The target was an ABM domain-containing protein from Actinomycetes.

Target sequence: MTFAVVSVHSPRAEHRDAVLDSMQRYSGVARSQPGLVWTGVVDDAGGRFVGIAVWENEDAARRAAPALMAEVGDDPFTTWDEHPIDSLRGLLR

Starting nanobody (VHH), numbered sequentially along the chain: QVQLVESGGGLVQAGGSLRLSCAVSGRLRFNYMMGWFRQAPGKEREFVAGINDLFFLDYVADSAKGRFTISRDNAKNSVYLQMDSLKPEDTALYYCAATGENRYSYLIKAEYWKYWGQGTQVTVSS

Predicted complex (target, then binder):
């Protein structure tokens, strides 16, 4: 079963470009990983960015995590976002 | 107010298994990392395993790799440490911990973890 990873960012106005850059670097790395089905960033026009990555299975998502962490894991999201990142993951039905 | 309460410690023979539980009461505002540290008598507190909800990534210290597994149940607001193939050198007071810090490079350093439980004793006999 395909597996989805979703993250919702609420960037502070002055950090909006930094958050988007981080999410785009994440997407770039994800596209190089075995088992990615697709990935994208939704701009909801209300100031939020929603990152979505769909993997062939949960194991593919887990195997990609070290490379994704290496790319964006030290980014200061607690400084950039005004609300906690809302993260969701599970089987895509 | 946030409290972390460990349970599941005890006495077990070498080669045996234990499952530690950590119940979280209250709400952690920036709860990106939860994990387990341990402290043997006369030694500093050392990192054992951690789970990063933001990047869907589990970390296990080299001394426990292949033997210990960390998991999280968000519905029960709990974190678990499954300890298999236990050795006498695993004997220690085990602490559950949490941090709002999202930066990976700080993970193994106890000083960057903000919330701590009281600890649960694990004793492994030969």

All structures and binding outcomes described here were computed, not measured.

## Round 1: F56Y/R103W

Once F56Y/R103W was in the binder's sequence, predicted affinity was lower. The replacements added a hydroxyl in CDR2 and exchanged a positive charge for a bulky ring in CDR3. Neither the starting design nor the variant could be placed reliably on the target, so contacts offered no explanation. The starting design remained the running best.

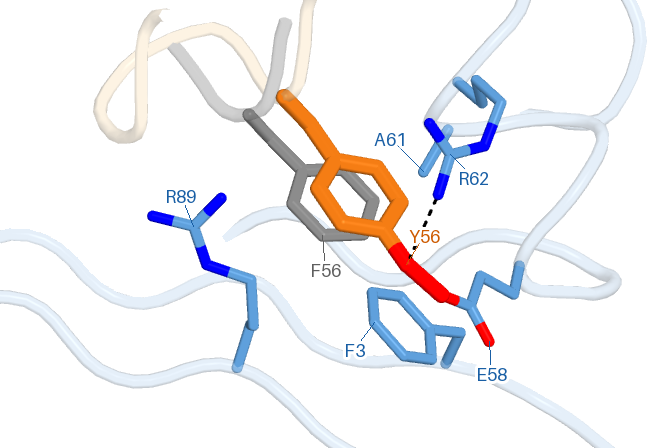
F56Y with target F3, E58, A61, R62 and R89, showing the old side chain in gray, the new one in orange and target residues in blue. The close-ups each come from a single predicted structure, whose polar contacts are dashed; the discussion ignores those that don't recur across predictions.

## Round 2: Y32D/N102D

Next came Y32D/N102D, and the result was a looser predicted binder than the running best. It put negative charges into CDR1 and CDR3, but with the binding mode still uncertain, the cause of the loss was unclear. Both replacements were dropped.

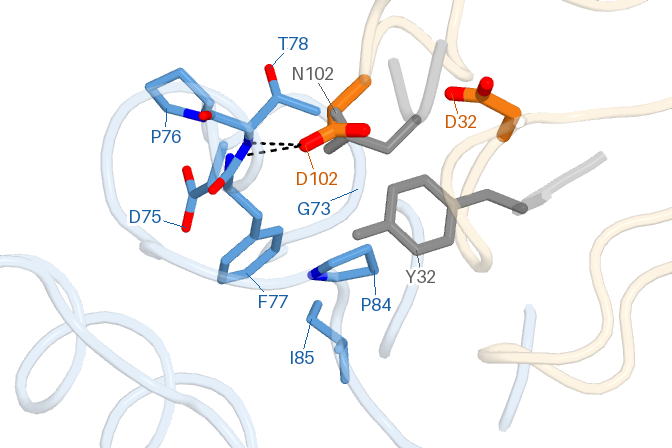
Y32D/N102D with target G73, D75, P76, F77, T78, P84 and I85.

## Round 3: F56I/R103D

F56I/R103D was expected to weaken binding and was not kept. It removed an aromatic ring from CDR2 and reversed a charge in CDR3. Again there was no dependable complex to interpret.

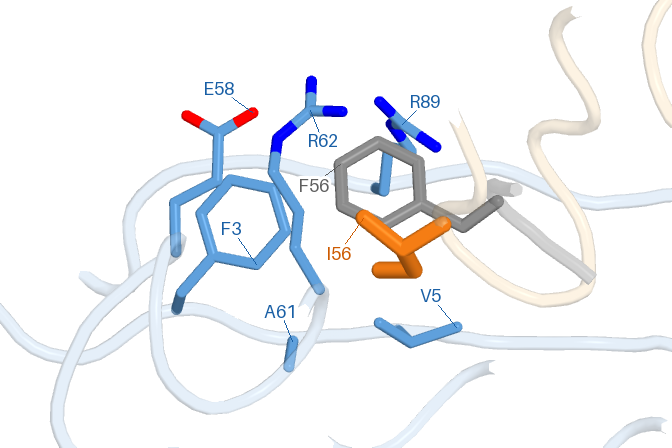
F56I with target F3, V5, E58, A61, R62 and R89.

## Round 4: F55W/F56W

Following F55W/F56W, modelled binding was enhanced, and the nanobody took up a well-defined position. In CDR2, W55 lay against target M69, V72, G73 and F77, where a helix gives way to a loop. Binder W56 met the target's helical A61 and R62 and strand residues F3 and R89.

The larger indole rings probably covered these nonpolar groups and arginine side chains better than phenylalanine had, though neither replacement could be credited alone. The pair entered the running best.

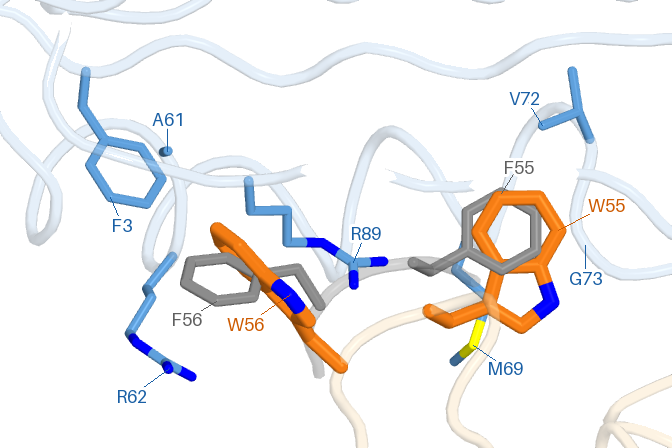
F55W/F56W with target F3, A61, R62, M69, V72, G73 and R89.

## Round 5: W56D/R103K

W56D/R103K made predicted binding far weaker and was discarded. Binder W56 had covered target F3, A61, R62 and R89, while binder R103 had rested on target D74 and P76. The variant had no reliable placement. Aspartate could in principle pair with the target's arginines, but likely could not replace a broad ring. Lysine kept the charge at 103 without arginine's flat guanidinium group, which may also have mattered.

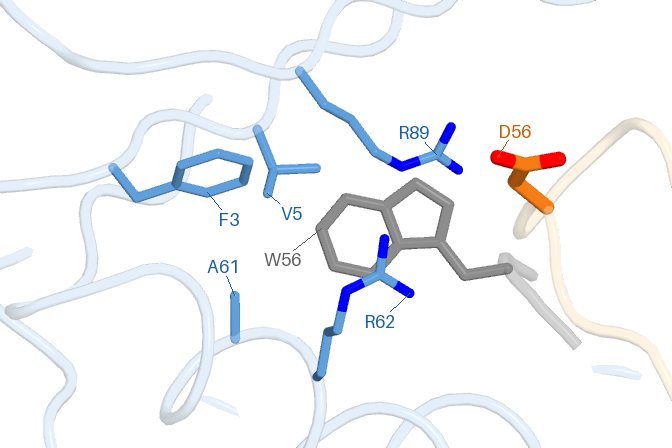
W56D laid onto the earlier design's pose, with target F3, V5, A61, R62 and R89.

## Round 6: Y32L/N102Y

Y32L/N102Y was evaluated and was predicted to bind more weakly than the running best. In CDR1, Y32 had touched target T78 and I85 and hydrogen-bonded to the I85 backbone. In CDR3, N102 had nestled against target F77 and T78, hydrogen-bonding to their backbone and that of D75.

The variant's position became uncertain, and it was dropped. A compact amide may suit that loop backbone better than a bulky ring, but leucine's lack of a hydroxyl at 32 was also a plausible cause.

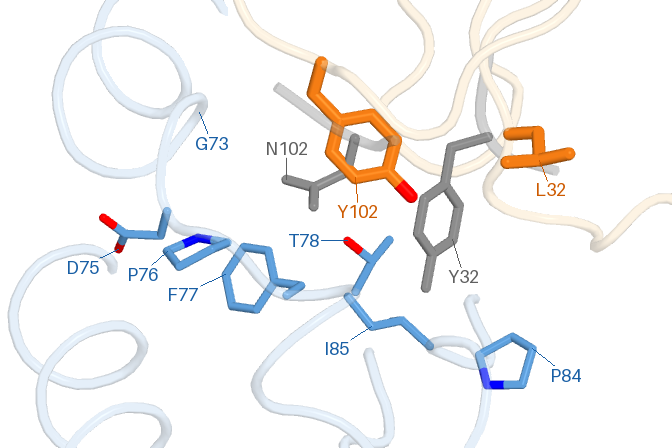
Y32L/N102Y laid onto the earlier design's pose, with target G73, D75, P76, F77, T78, P84 and I85.

## Round 7: R29K/F30V

With R29K/F30V in CDR1, computed affinity was lower. Binder R29 had hydrogen-bonded to the target's E82 backbone while sitting near the like-charged target R12, and binder F30 had leaned on target T78 and P84. Lysine retained the positive charge with less reach, and valine offered less surface, so either could have contributed. The variant lacked a dependable binding mode and was not kept.

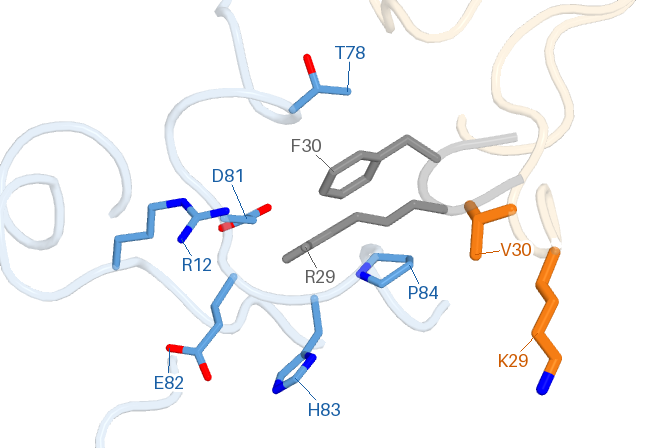
R29K/F30V laid onto the earlier design's pose, with target R12, T78, D81, E82, H83 and P84.

## Round 8: Y32I/L57Y

The next pair was Y32I/L57Y, which gave a looser modelled binder than the running best. Isoleucine, like leucine, could not reproduce the hydrogen bond from binder Y32 to the target's I85 backbone. In CDR2, L57 had made a nonpolar contact with target M69, where tyrosine may have been too large or polar. No trustworthy complex emerged to separate these possibilities, and both replacements were dropped.

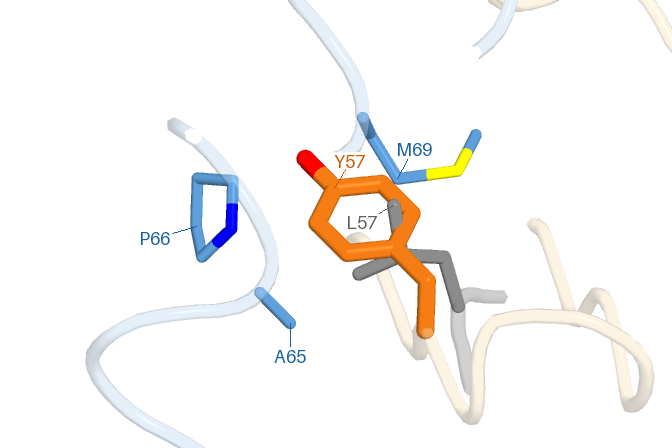
L57Y with target A65, P66 and M69.

## Round 9: L54Q/S105H

L54Q/S105H was expected to weaken binding and was set aside. In CDR2, L54 had touched target I85 and used its backbone to hydrogen-bond to target R89. In CDR3, S105 had hydrogen-bonded to target D74 through both backbone and side chain. The variant could not be placed with confidence. Glutamine may have matched I85 poorly, or histidine may not have fitted where serine's small hydroxyl met D74.

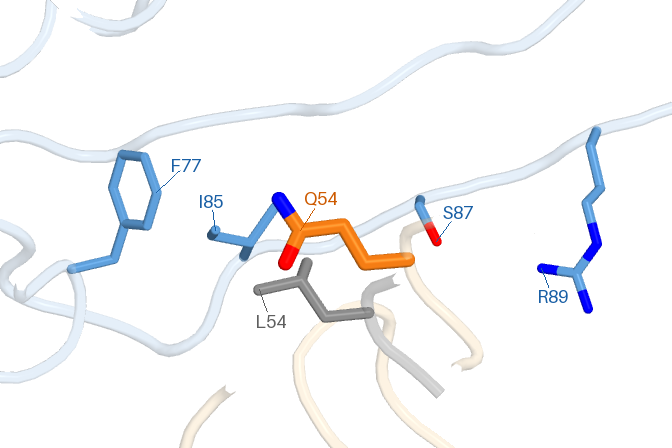
L54Q with target F77, I85, S87 and R89.

## Round 10: G100Y/Y106L

Following G100Y/Y106L in CDR3, predicted binding was enhanced, and both replacements joined the running best. Binder G100 had only grazed target T78, whereas Y100 rested on target P84, a commonly favorable pairing of aromatic ring and proline. Position 106 made no lasting target contact before or after.

Elsewhere, binder F30 traded target T78 for D86, binder W55 reached target L68, and binder N102 gained a hydrogen bond to the target's G73 backbone. Binder R29 lost both its bond to target E82 and its unfavorable proximity to target R12. The proline contact was a plausible source of the gain, but these shifts or Y106L could have contributed.

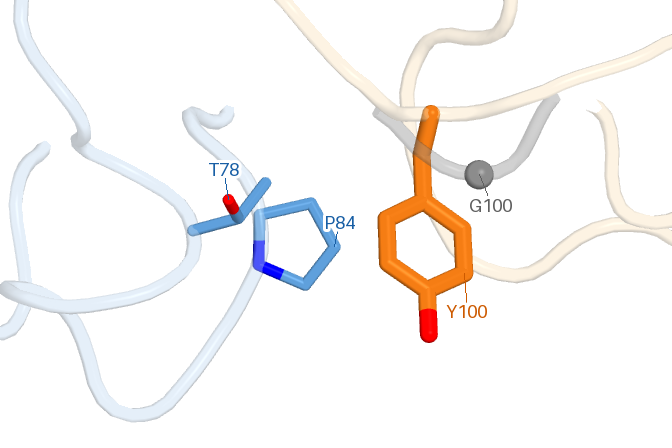
G100Y with target T78 and P84, the old binder laid onto the new pose.

## Round 11: W55A

W55A made computed binding far weaker and left the binding mode unresolved. The binder's tryptophan had spanned target Y26, L68, M69, V72 and G73, a largely hydrophobic, helical patch that a methyl group could hardly cover. This single replacement suggested that W55 was an anchor, and the tryptophan stayed.

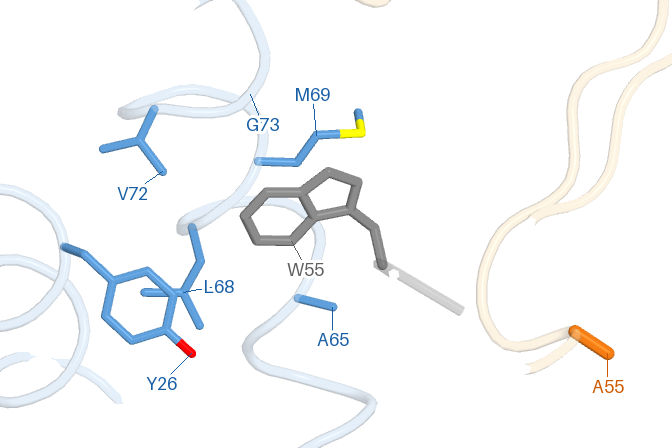
W55A laid onto the earlier design's pose, with target Y26, A65, L68, M69, V72 and G73.

## Round 12: E101R

E101R was evaluated and was predicted to bind far more weakly than the running best. In CDR3, E101 had hydrogen-bonded to target T78, and the variant had no well-defined position. That bond alone hardly explained so large a loss. A long, positive side chain near binder R103 may have disturbed the loop. E101 was retained.

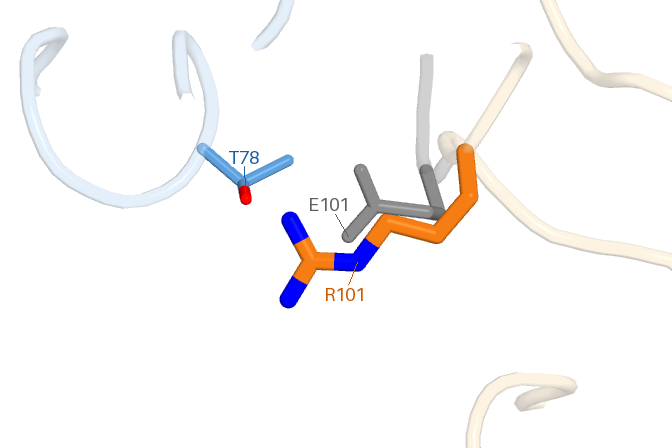
E101R laid onto the earlier design's pose, with target T78.

## Round 13: L54I/W56S

Once L54I/W56S was in CDR2, modelled affinity was far lower. Binder I54 preserved the backbone hydrogen bond to target R89. Binder S56 touched target R62 and hydrogen-bonded to R89, but gave up tryptophan's contacts with F3, A61 and A65. Binder L57 gained target P66, while binder F30 and W55 lost target H83 and G73, respectively.

The new polar bond apparently did not repay the lost ring surface, although a cost from L54I could not be excluded. Neither replacement was kept.

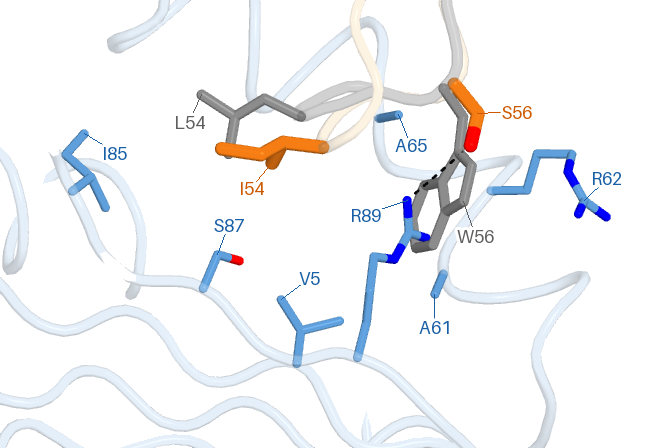
L54I/W56S with target V5, A61, R62, A65, I85, S87 and R89.

## Round 14: F30L/S105Y

This round tested F30L/S105Y, and the result was a looser predicted binder than the running best. Binder F30 had covered target H83, P84 and D86, whereas L30 made no persistent contact. Binder Y105 lay against target D74 without serine's hydrogen bonds, and its neighbor Y104 lost both its packing and its backbone bond to D74. Either site could have accounted for the decline, and the pair was dropped.

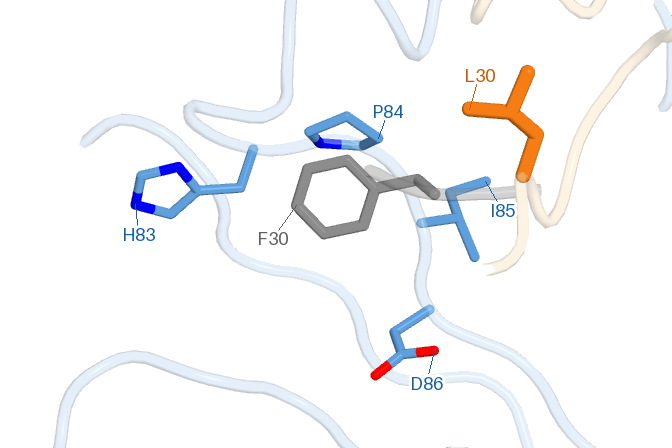
F30L with target H83, P84, I85 and D86.

## Round 15: F30Q

F30Q was expected to weaken binding. Glutamine only brushed target S87, abandoning phenylalanine's contacts with target H83, P84 and D86, although binder N31 gained a hydrogen bond to the target's I85 backbone. Consistent with the valine and leucine variants, this suggested that the surface around P84 preferred a flat aromatic ring. F30 stayed.

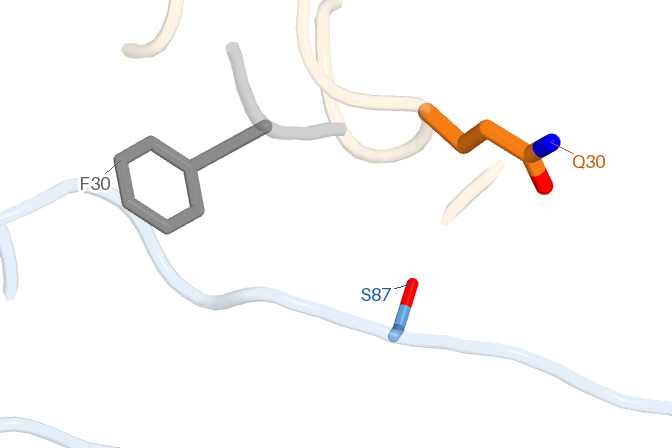
F30Q with target S87, the old binder laid onto the new pose.

## Round 16: N52I

Following N52I, predicted binding was greatly enhanced, and the variant became the running best. Neither asparagine nor isoleucine at this CDR2 position made sustained contact with the target. Binder N102 gained packing against target I85, and binder E101 lost its hydrogen bond to target T78, so that bond appeared dispensable.

These small shifts did not explain the size of the gain. Isoleucine may have steadied the loop carrying W55 and W56 by packing within the nanobody.

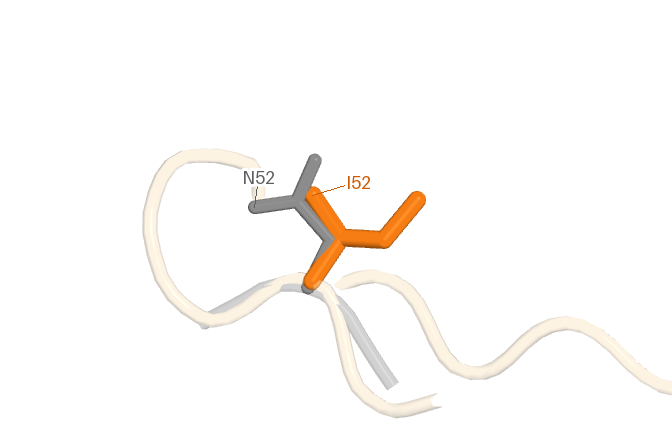
N52I, with no target residue close enough to be drawn.

## Round 17: R103L

R103L made modelled binding far weaker and was discarded. Binder R103 had stretched along target D74, D75 and P76 and hydrogen-bonded to T78, whereas leucine reached only D74. Binder N102 also lost its bond to the target's D75 backbone and its contact with I85, and binder F30 lost target H83. Arginine's combination of length, positive charge and hydrogen-bond donors probably suited this acidic loop.

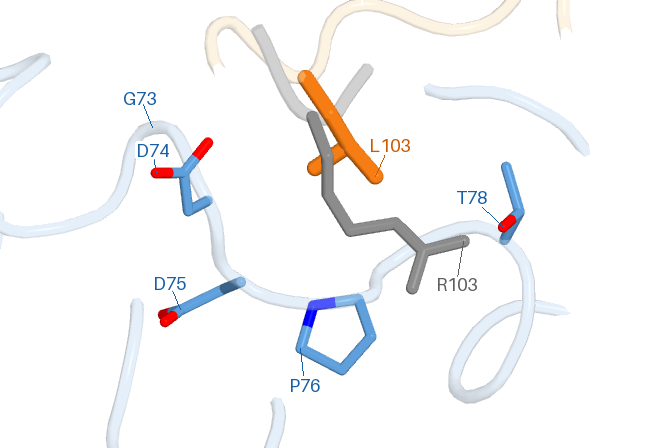
R103L with target G73, D74, D75, P76 and T78.

## The overall best

The best design came from round 16 and carried N52I/F55W/F56W/G100Y/Y106L. It was predicted to bind far better than the starting design, with a confidently modelled interface.

Final sequence: QVQLVESGGGLVQAGGSLRLSCAVSGRLRFNYMMGWFRQAPGKEREFVAGIIDLWWLDYVADSAKGRFTISRDNAKNSVYLQMDSLKPEDTALYYCAATYENRYSLLIKAEYWKYWGQGTQVTVSS

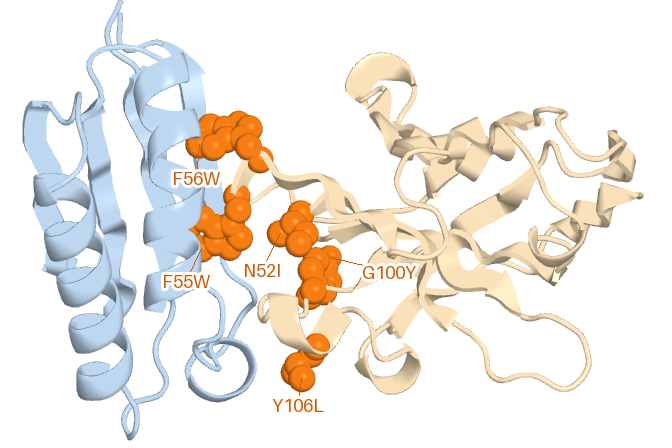
The whole final complex, with the target in pale blue, the binder in pale orange and the side chains that differ from the start as orange spheres.

## What the predictions favored

In CDR2, the predictions favored large aromatic anchors: W55 on the hydrophobic patch of target Y26, L68, M69 and V72, and W56 against target F3, A61, R62, A65 and R89. Beside them, binder L57 touched target M69, and the backbone of binder D53 and L54 hydrogen-bonded to target R89. Isoleucine was strongly preferred to asparagine at binder position 52, apparently for an indirect reason.

Along the target's acidic loop from D74 to T78, the models favored hydrogen-bonding side chains in CDR3: a compact amide at 102, arginine at 103 and a small hydroxyl at 105, with binder Y104 packed against target M69, G73 and D74. Around target P84 they favored aromatic rings at binder position 30 and, less certainly, 100. Nearby, binder N31 hydrogen-bonded to target I85 and S87.

The clearest things to avoid, judging by predictions for single replacements, were shrinking binder W55, reversing the charge of E101, making R103 aliphatic and exchanging F30 for a polar side chain. Small polar residues at binder position 56, aliphatic ones at 32, and bulky rings at 102 or 105 were also disfavored, though they were tested only alongside other replacements.